Biochemist: The target is acylphosphatase from a Poribacteria bacterium.

Target sequence: MNRRAHLYIMVSGKVQGVGFRYFTERSAKELNLVGYVKNLPTGQVEVVAEGEKLELDQFVQLVEKGPAIAKVTNVKIQERPLNKQYKTFEIRF

Starting minibinder: LEELKREVVEVFERVIPGVRDVEAFPDDQGGVAVFFVVDGRKLFLFLPDTPAPVEIEDPTLRRLFNMVRAEILAILRRHQ

In silico complex, binder last:
Amino acid sequence: MNRRAHLYIMVSGKVQGVGFRYFTERSAKELNLVGYVKNLPTGQVEVVAEGEKLELDQFVQLVEKGPAIAKVTNVKIQERPLNKQYKTFEIRF
Amino acid sequence: LEELKREVVEVFERVIPGVRDVEAFPDDQGGVAVFFVVDGRKLFLFLPDTPAPVEIEDPTLRRLFNMVRAEILAILRRHQ
Repeated sequence: MNRRAHLYIMVSGKVQGVGFRYFTERSAKELNLVGYVKNLPTGQVEVVAEGEKLELDQFVQLVEKGPAIAKVTNVKIQERPLNKQYKTFEIRF
Repeated sequence: LEELKREVVEVFERVIPGVRDVEAFPDDQGGVAVFFVVDGRKLFLFLPDTPAPVEIEDPTLRRLFNMVRAEILAILRRHQ
């Protein structure tokens, strides 16, 4: 049985100003994931994704690649308890 | 913002043969994210910084994407 999970993902590299948030939002919605993506003041991108584990695994691969001009140098992933408060996937500013 | 979206979509539709489903999302810190379909492929560009999509190998079509990039840069400068 596929189970639901909550991933907290911290993305480092040349990941802001390269369309990363828009790429991430579209990818998450196509995989039926909920949560958010946000630029951090540190230059990192914060991603929270909740959904089925199989779709989350696919999503992580997409985030690790990023859009063409992004240069992802590190991805830190932590599984956390389900929040269950997200209804969609959104870009947070 | 609506006029900027319309201008970007118009450039893709005019310049790129066979393009479908063009969606533009201007970024508040500069640039525009564009999703579209060419030859049944869903593609993404963040303009003006991204060159022609790597999935497109046809040199003629790649030149058309460079023209789109140049026009989008001009559009973004007018909306500053």

Structural biologist: All the structures and outcomes here are computed predictions, and none has been measured.

Biochemist: The first design carries F46N. What does the binder's F46 touch, and how does the mutation fare?

Structural biologist: F46, on strand 3, lies against the target's loop residues G17, V18, G19 and I69. F46N is predicted to impair binding severely, and the binder can no longer be placed reliably. Glycines leave backbone exposed for a flat ring to cover, and a small, polar asparagine probably cannot do that job. The starting design remains the running best.

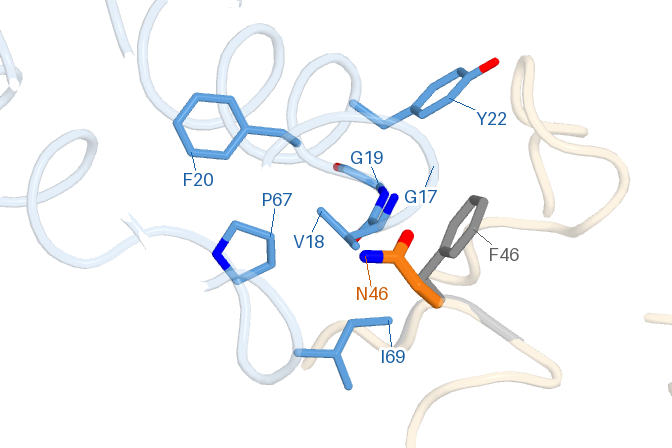
F46N is overlaid on the earlier pose near target G17, V18, G19 and I69, with the old side chain gray, the new one orange and target residues blue. These views use one predicted model apiece and draw its polar contacts as dashes; a bond that most other predictions lack is treated as absent in the text.

Biochemist: What about E13R+A24V?

Structural biologist: Neither E13 in the binder's helix 1 nor A24 in strand 1 keeps up any contact with the target. The pair is strongly disfavored by the calculation and yields no trustworthy complex. The contacts don't explain this, and the two effects cannot be separated.

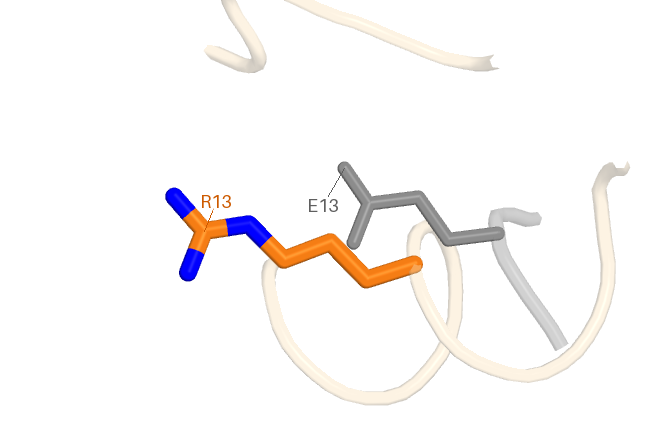
E13R is shown, with no target residue near enough to draw.

Biochemist: And D28N+K42R?

Structural biologist: The binder's loop residue D28 rests against target F93, while K42 on strand 3 forms a salt bridge with target E30. This design underperforms badly in silico, with no dependable binding orientation. Both swaps look conservative, but one removes a charge and the other alters a charged group's shape and reach. Either could be responsible.

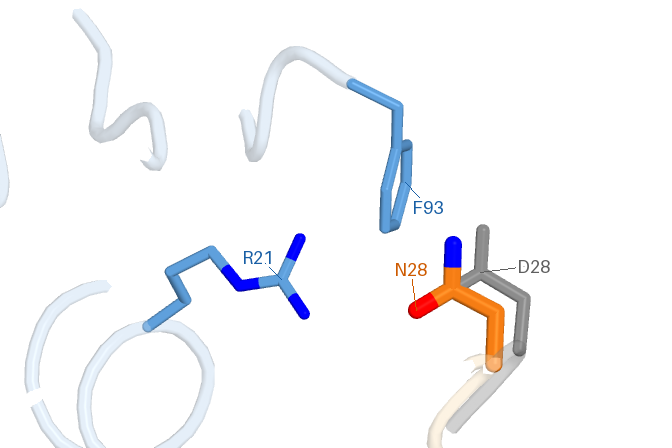
D28N is shown with target R21 and F93.

Biochemist: How does L43I+L61E+L76M compare with the start?

Structural biologist: L43 is on the binder's strand 3, L61 and L76 are in helix 2, and none consistently touches the target. Predicted affinity increases greatly, so this becomes the running best and all three mutations carry forward. E61 grazes target A68, while I43 and M76 stay out of contact. Elsewhere, binder F44 gains target Y22, and binder P48 and V54 take over from T50 against target I69. The binder may be settling more snugly around that hydrophobic loop, though no single mutation can take the credit.

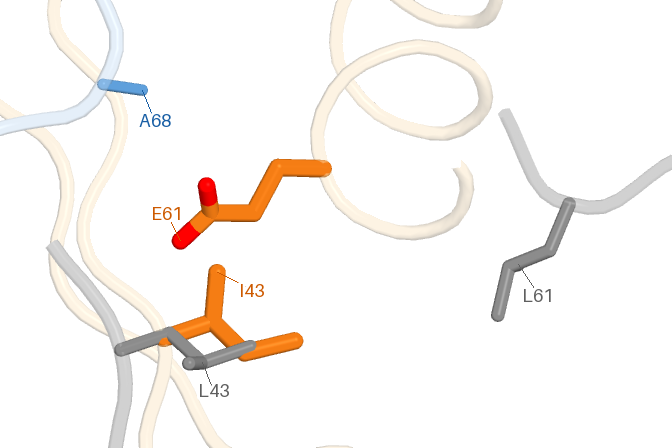
L61E and L43I are shown with target A68, the old binder overlaid on the new pose.

Biochemist: What happens when A52D is added?

Structural biologist: A52 sits in a binder loop, without a lasting target contact. The mutation is predicted to improve binding and joins the running best. D52 has no regular partner on the target either, so the contacts offer no explanation. Aspartate may simply suit this loop's conformation or its exposure to water.

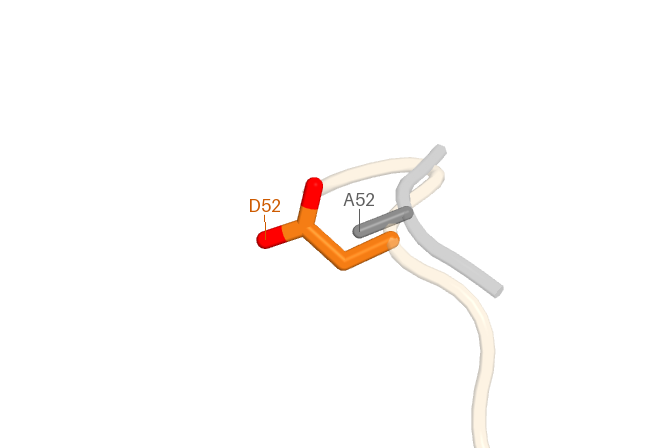
A52D is shown, with no target residue in drawing range.

Biochemist: What does F35L do?

Structural biologist: F35, on the binder's strand 2, presses against Y22 and R26 in a target helix. Predicted affinity decreases sharply, so F35 stays. Leucine still meets R26 but loses Y22, and a new salt bridge between binder D28 and target R21 does not make up the difference. Hydrophobicity alone seems insufficient here; spanning both helix residues probably takes the ring's breadth.

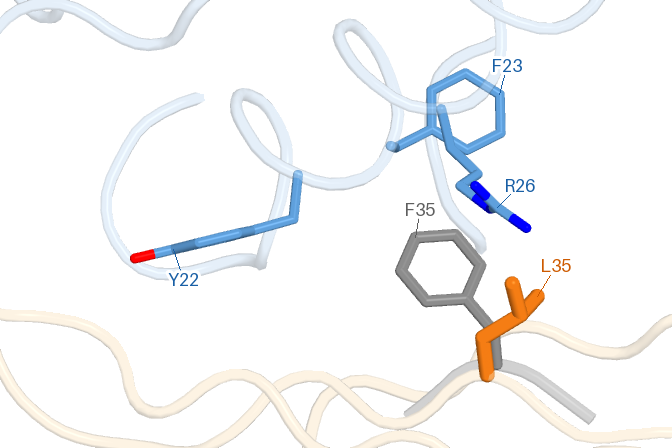
F35L is shown beside target Y22, F23 and R26.

Biochemist: How about A24V+V54S?

Structural biologist: Binder A24 is out of contact, whereas the loop residue V54 leans on target I69. The combination is predicted to be very harmful and is dropped. Neither new residue engages the target, and binder E61 loses its contact with target A68. Trading valine for a small, polar serine plausibly uncovers I69, but A24V may contribute too.

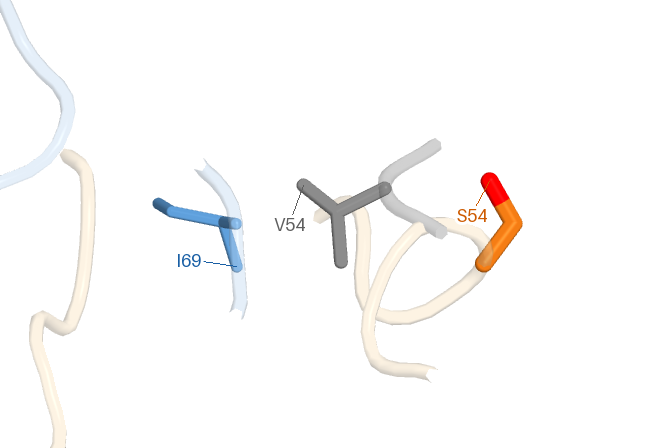
V54S is shown next to target I69.

Biochemist: What is the prediction for F35Q+E61I?

Structural biologist: In the running best, F35 covers target Y22 and R26, and E61 sits against target A68. The design underperforms in silico by a wide margin. Q35 retains only R26, and I61 just brushes A68. Binder F44 also loses target G19, and binder I56 loses A68, although the bridge from binder D28 to target R21 appears again. The resemblance to F35L suggests that the missing ring matters, without clearing E61I.

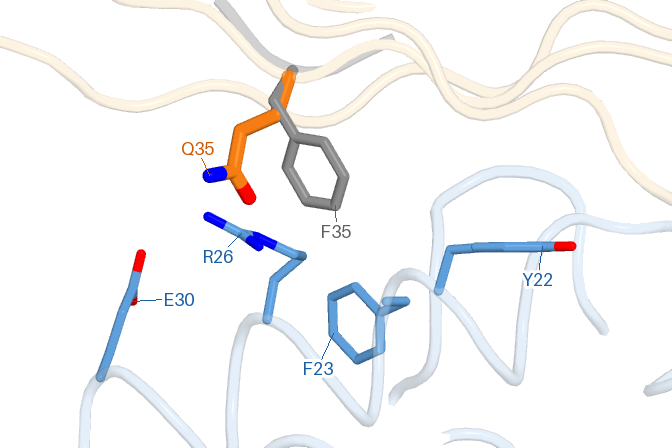
F35Q is shown with target Y22, F23, R26 and E30.

Biochemist: And A33E+I56M?

Structural biologist: A33 on the binder's strand 2 touches target Y22, and the loop residue I56 contacts target A68 and I69. These mutations are heavily disfavored by the calculation, which finds no convincing placement for the binder. Glutamate might force a charge into a tight space, or flexible methionine might fit the target loop less well than branched isoleucine.

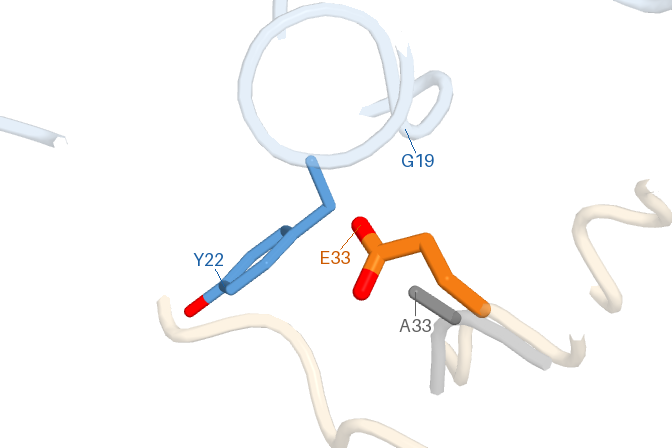
A33E is shown near target G19 and Y22.

Biochemist: What comes of V11A+A24V+V54S?

Structural biologist: Of these binder residues, only V54 has a steady contact, with target I69; V11 lies in helix 1 and A24 in strand 1. The set is predicted to impair binding greatly and is not kept. None of the new side chains holds on to the target. Adding V11A thus fails to rescue A24V+V54S, and the lost I69 contact remains a plausible but unisolated cause.

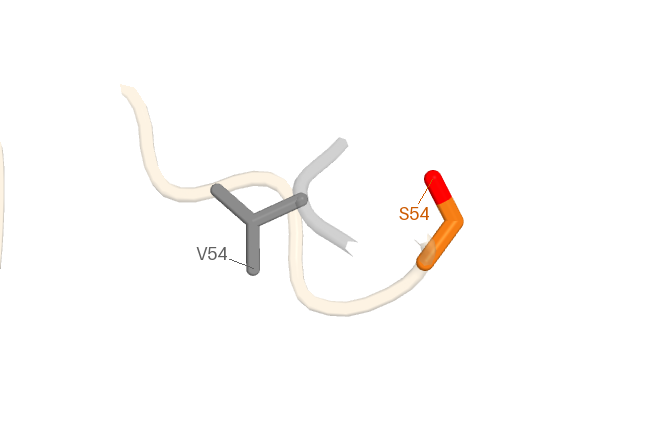
V54S is shown with the old binder overlaid on the new pose and no target residue close enough to draw.

Biochemist: How does A33W+F35D+E61I fare?

Structural biologist: Binder A33 and F35 share target Y22, F35 also meets R26, and E61 meets A68. Predicted affinity decreases steeply, and no reliable complex emerges. Moving the aromatic bulk from position 35 to 33 could crowd one spot while leaving a charge against the other's aromatic surface. With three mutations together, that is only an inference.

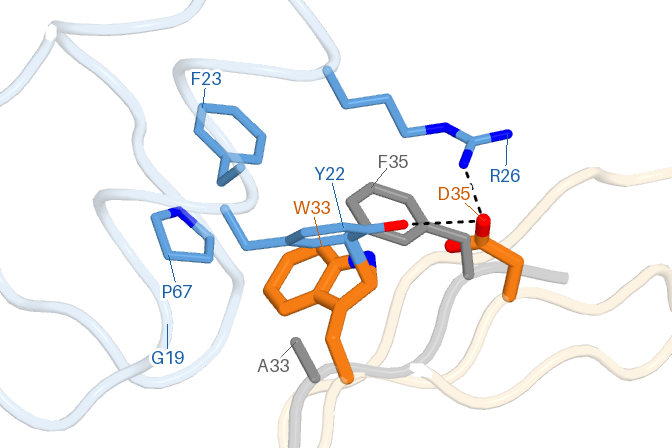
A33W and F35D are shown among target G19, Y22, F23, R26 and P67.

Biochemist: And A33L+F35W+E61F, at the same positions?

Structural biologist: The same contacts with target Y22, R26 and A68 are at stake. This design also underperforms the running best severely in silico, leaving the binder's position uncertain. All three replacements are hydrophobic and larger than the originals, so the likely trouble is too much bulk for a closely fitted surface.

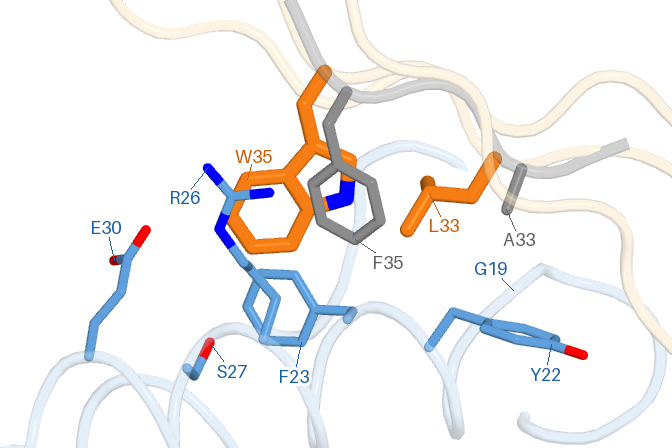
F35W and A33L are shown with target residues including Y22, F23 and R26.

Biochemist: What about F35Y alone?

Structural biologist: That adds a hydroxyl to the binder ring lying on target Y22 and R26. It is predicted to be very harmful. Yet Y35 preserves both contacts and adds a hydrogen bond to the backbone of Y22, so the contacts don't account for the result. Perhaps stripping water from the hydroxyl, or making room for it, costs more than the bond returns. Phenylalanine stays.

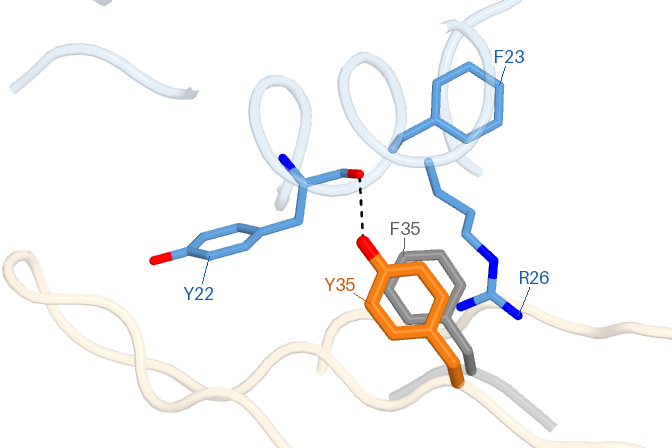
F35Y is shown alongside target Y22, F23 and R26.

Biochemist: And A33Y alone?

Structural biologist: The methyl group of binder A33 sits against target Y22. Tyrosine is strongly disfavored by the calculation, with no credible bound arrangement. Here the effect belongs to position 33 alone. Alanine probably lets the binder's sheet approach the target helix closely, which would also fit the designs containing glutamate, tryptophan or leucine there.

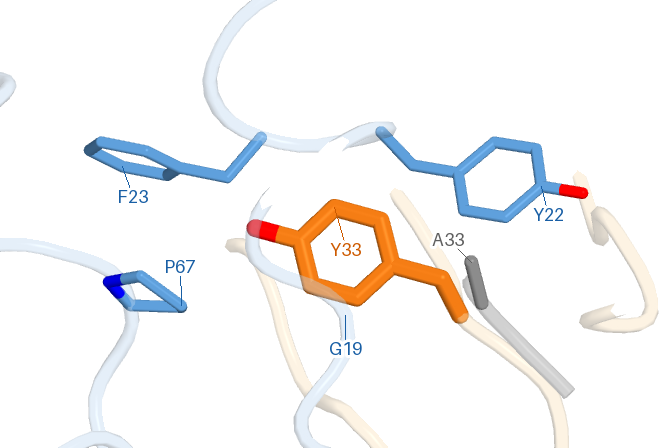
A33Y is shown with target G19, Y22, F23 and P67.

Biochemist: What does L1H+K5I do?

Structural biologist: L1 is at the binder's amino terminus and K5 is in helix 1, neither in regular contact with the target. The design outperforms the running best in silico and replaces it, so both mutations carry forward. H1 and I5 also stay off the interface, leaving the gain unexplained by contacts. An indirect effect on the binder's own fold is possible.

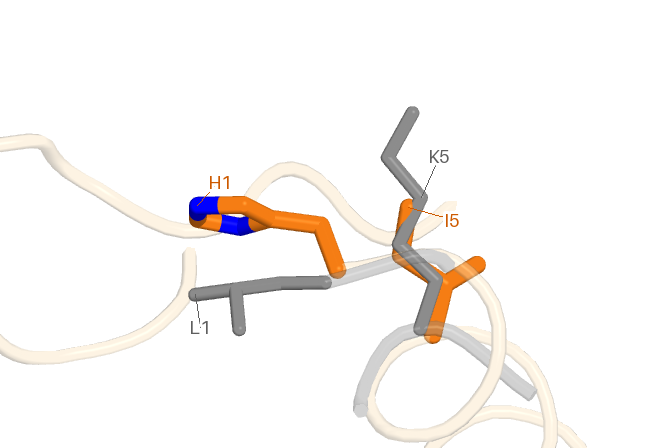
L1H and K5I are shown, with no target residue near enough to include.

Biochemist: How about F44W+F46L+V54Y?

Structural biologist: Binder F44 nestles against target G19, Y22, F23 and P67. Its strand 3 neighbor F46 covers G17, V18, G19 and I69, and binder V54 also touches I69. The mutations are predicted to impair binding drastically, and the complex cannot be modelled with confidence. Larger rings at 44 and 54 might clash, while leucine at 46 gives up a flat face, but their shares are unknown.

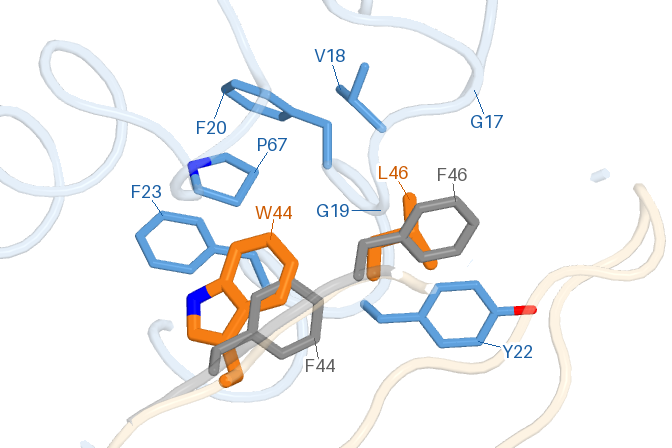
F44W and F46L are overlaid on the earlier pose, near target residues including G17, V18, G19, Y22, F23 and P67.

Biochemist: What happens with E55M+E61R?

Structural biologist: The binder's loop residue E55 lies along target K71 and forms a salt bridge with it, while E61 contacts target A68. The pair is predicted to be harmless but no real help, so the running best stands. M55 gives up K71 and only skims target A68 and I69, whereas R61 maintains the A68 contact. Apparently neither that bridge nor a negative charge at 61 is essential, though the mutations could offset each other.

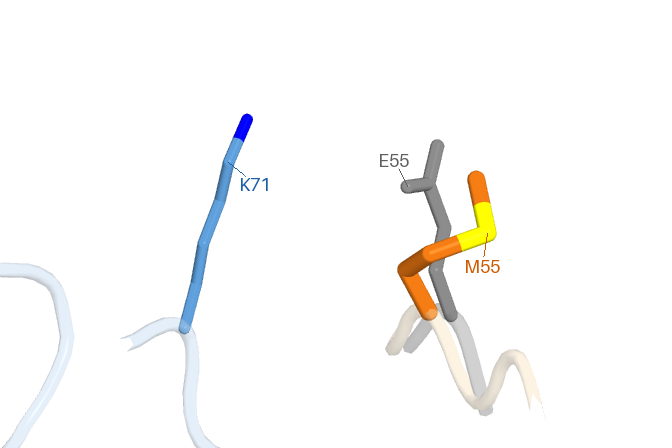
E55M is shown beside target K71.

Biochemist: Which design is best overall?

Structural biologist: It is the one carrying L1H+K5I+L43I+A52D+L61E+L76M. It far outperforms the start in silico, and its interface is predicted with confidence.

Final sequence: HEELIREVVEVFERVIPGVRDVEAFPDDQGGVAVFFVVDGRKIFLFLPDTPDPVEIEDPTERRLFNMVRAEILAIMRRHQ

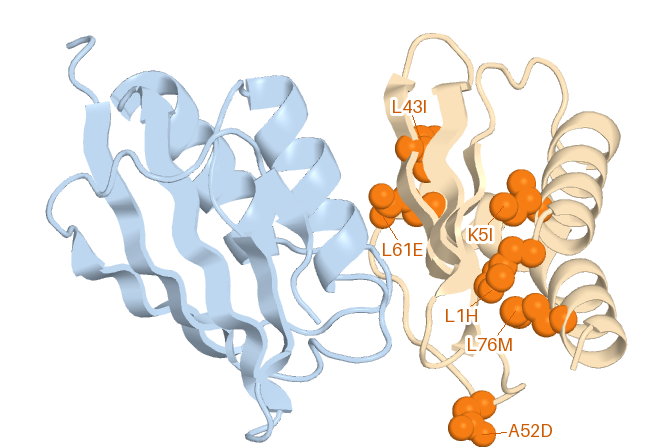
The whole final complex is shown with the target pale blue, the binder pale orange and the side chains that differ from the start as orange spheres.

Biochemist: So what does this target want from a binder?

Structural biologist: The predictions favor a sheet presenting three phenylalanines and a small residue. Binder F35 spans target Y22 and R26, F44 fits among G19, Y22, F23 and P67, and F46 covers G17 through G19 and I69. Alanine at binder position 33 appears to leave room for target Y22, which binder F25 also touches.

Around that core, the favored design pairs binder E23 with target R26, D27 with R21, and K42 with E30, and D27 also hydrogen-bonds to target Y22. No mutation isolates the worth of those pairings. Nonpolar P48, V54 and I56 on the binder gather around target I69, with I56 and E61 against A68. The charges at binder positions 55 and 61 look more negotiable, at least when changed together.

The calculations argue against enlarging A33, replacing F35 even with leucine or tyrosine, or making F46 small and polar. They also favor keeping F44 and V54, although that evidence comes only from combined mutations. The predicted gains all come from positions that had no steady target contact, so the favored approach is to preserve the aromatic core and vary the scaffold around it.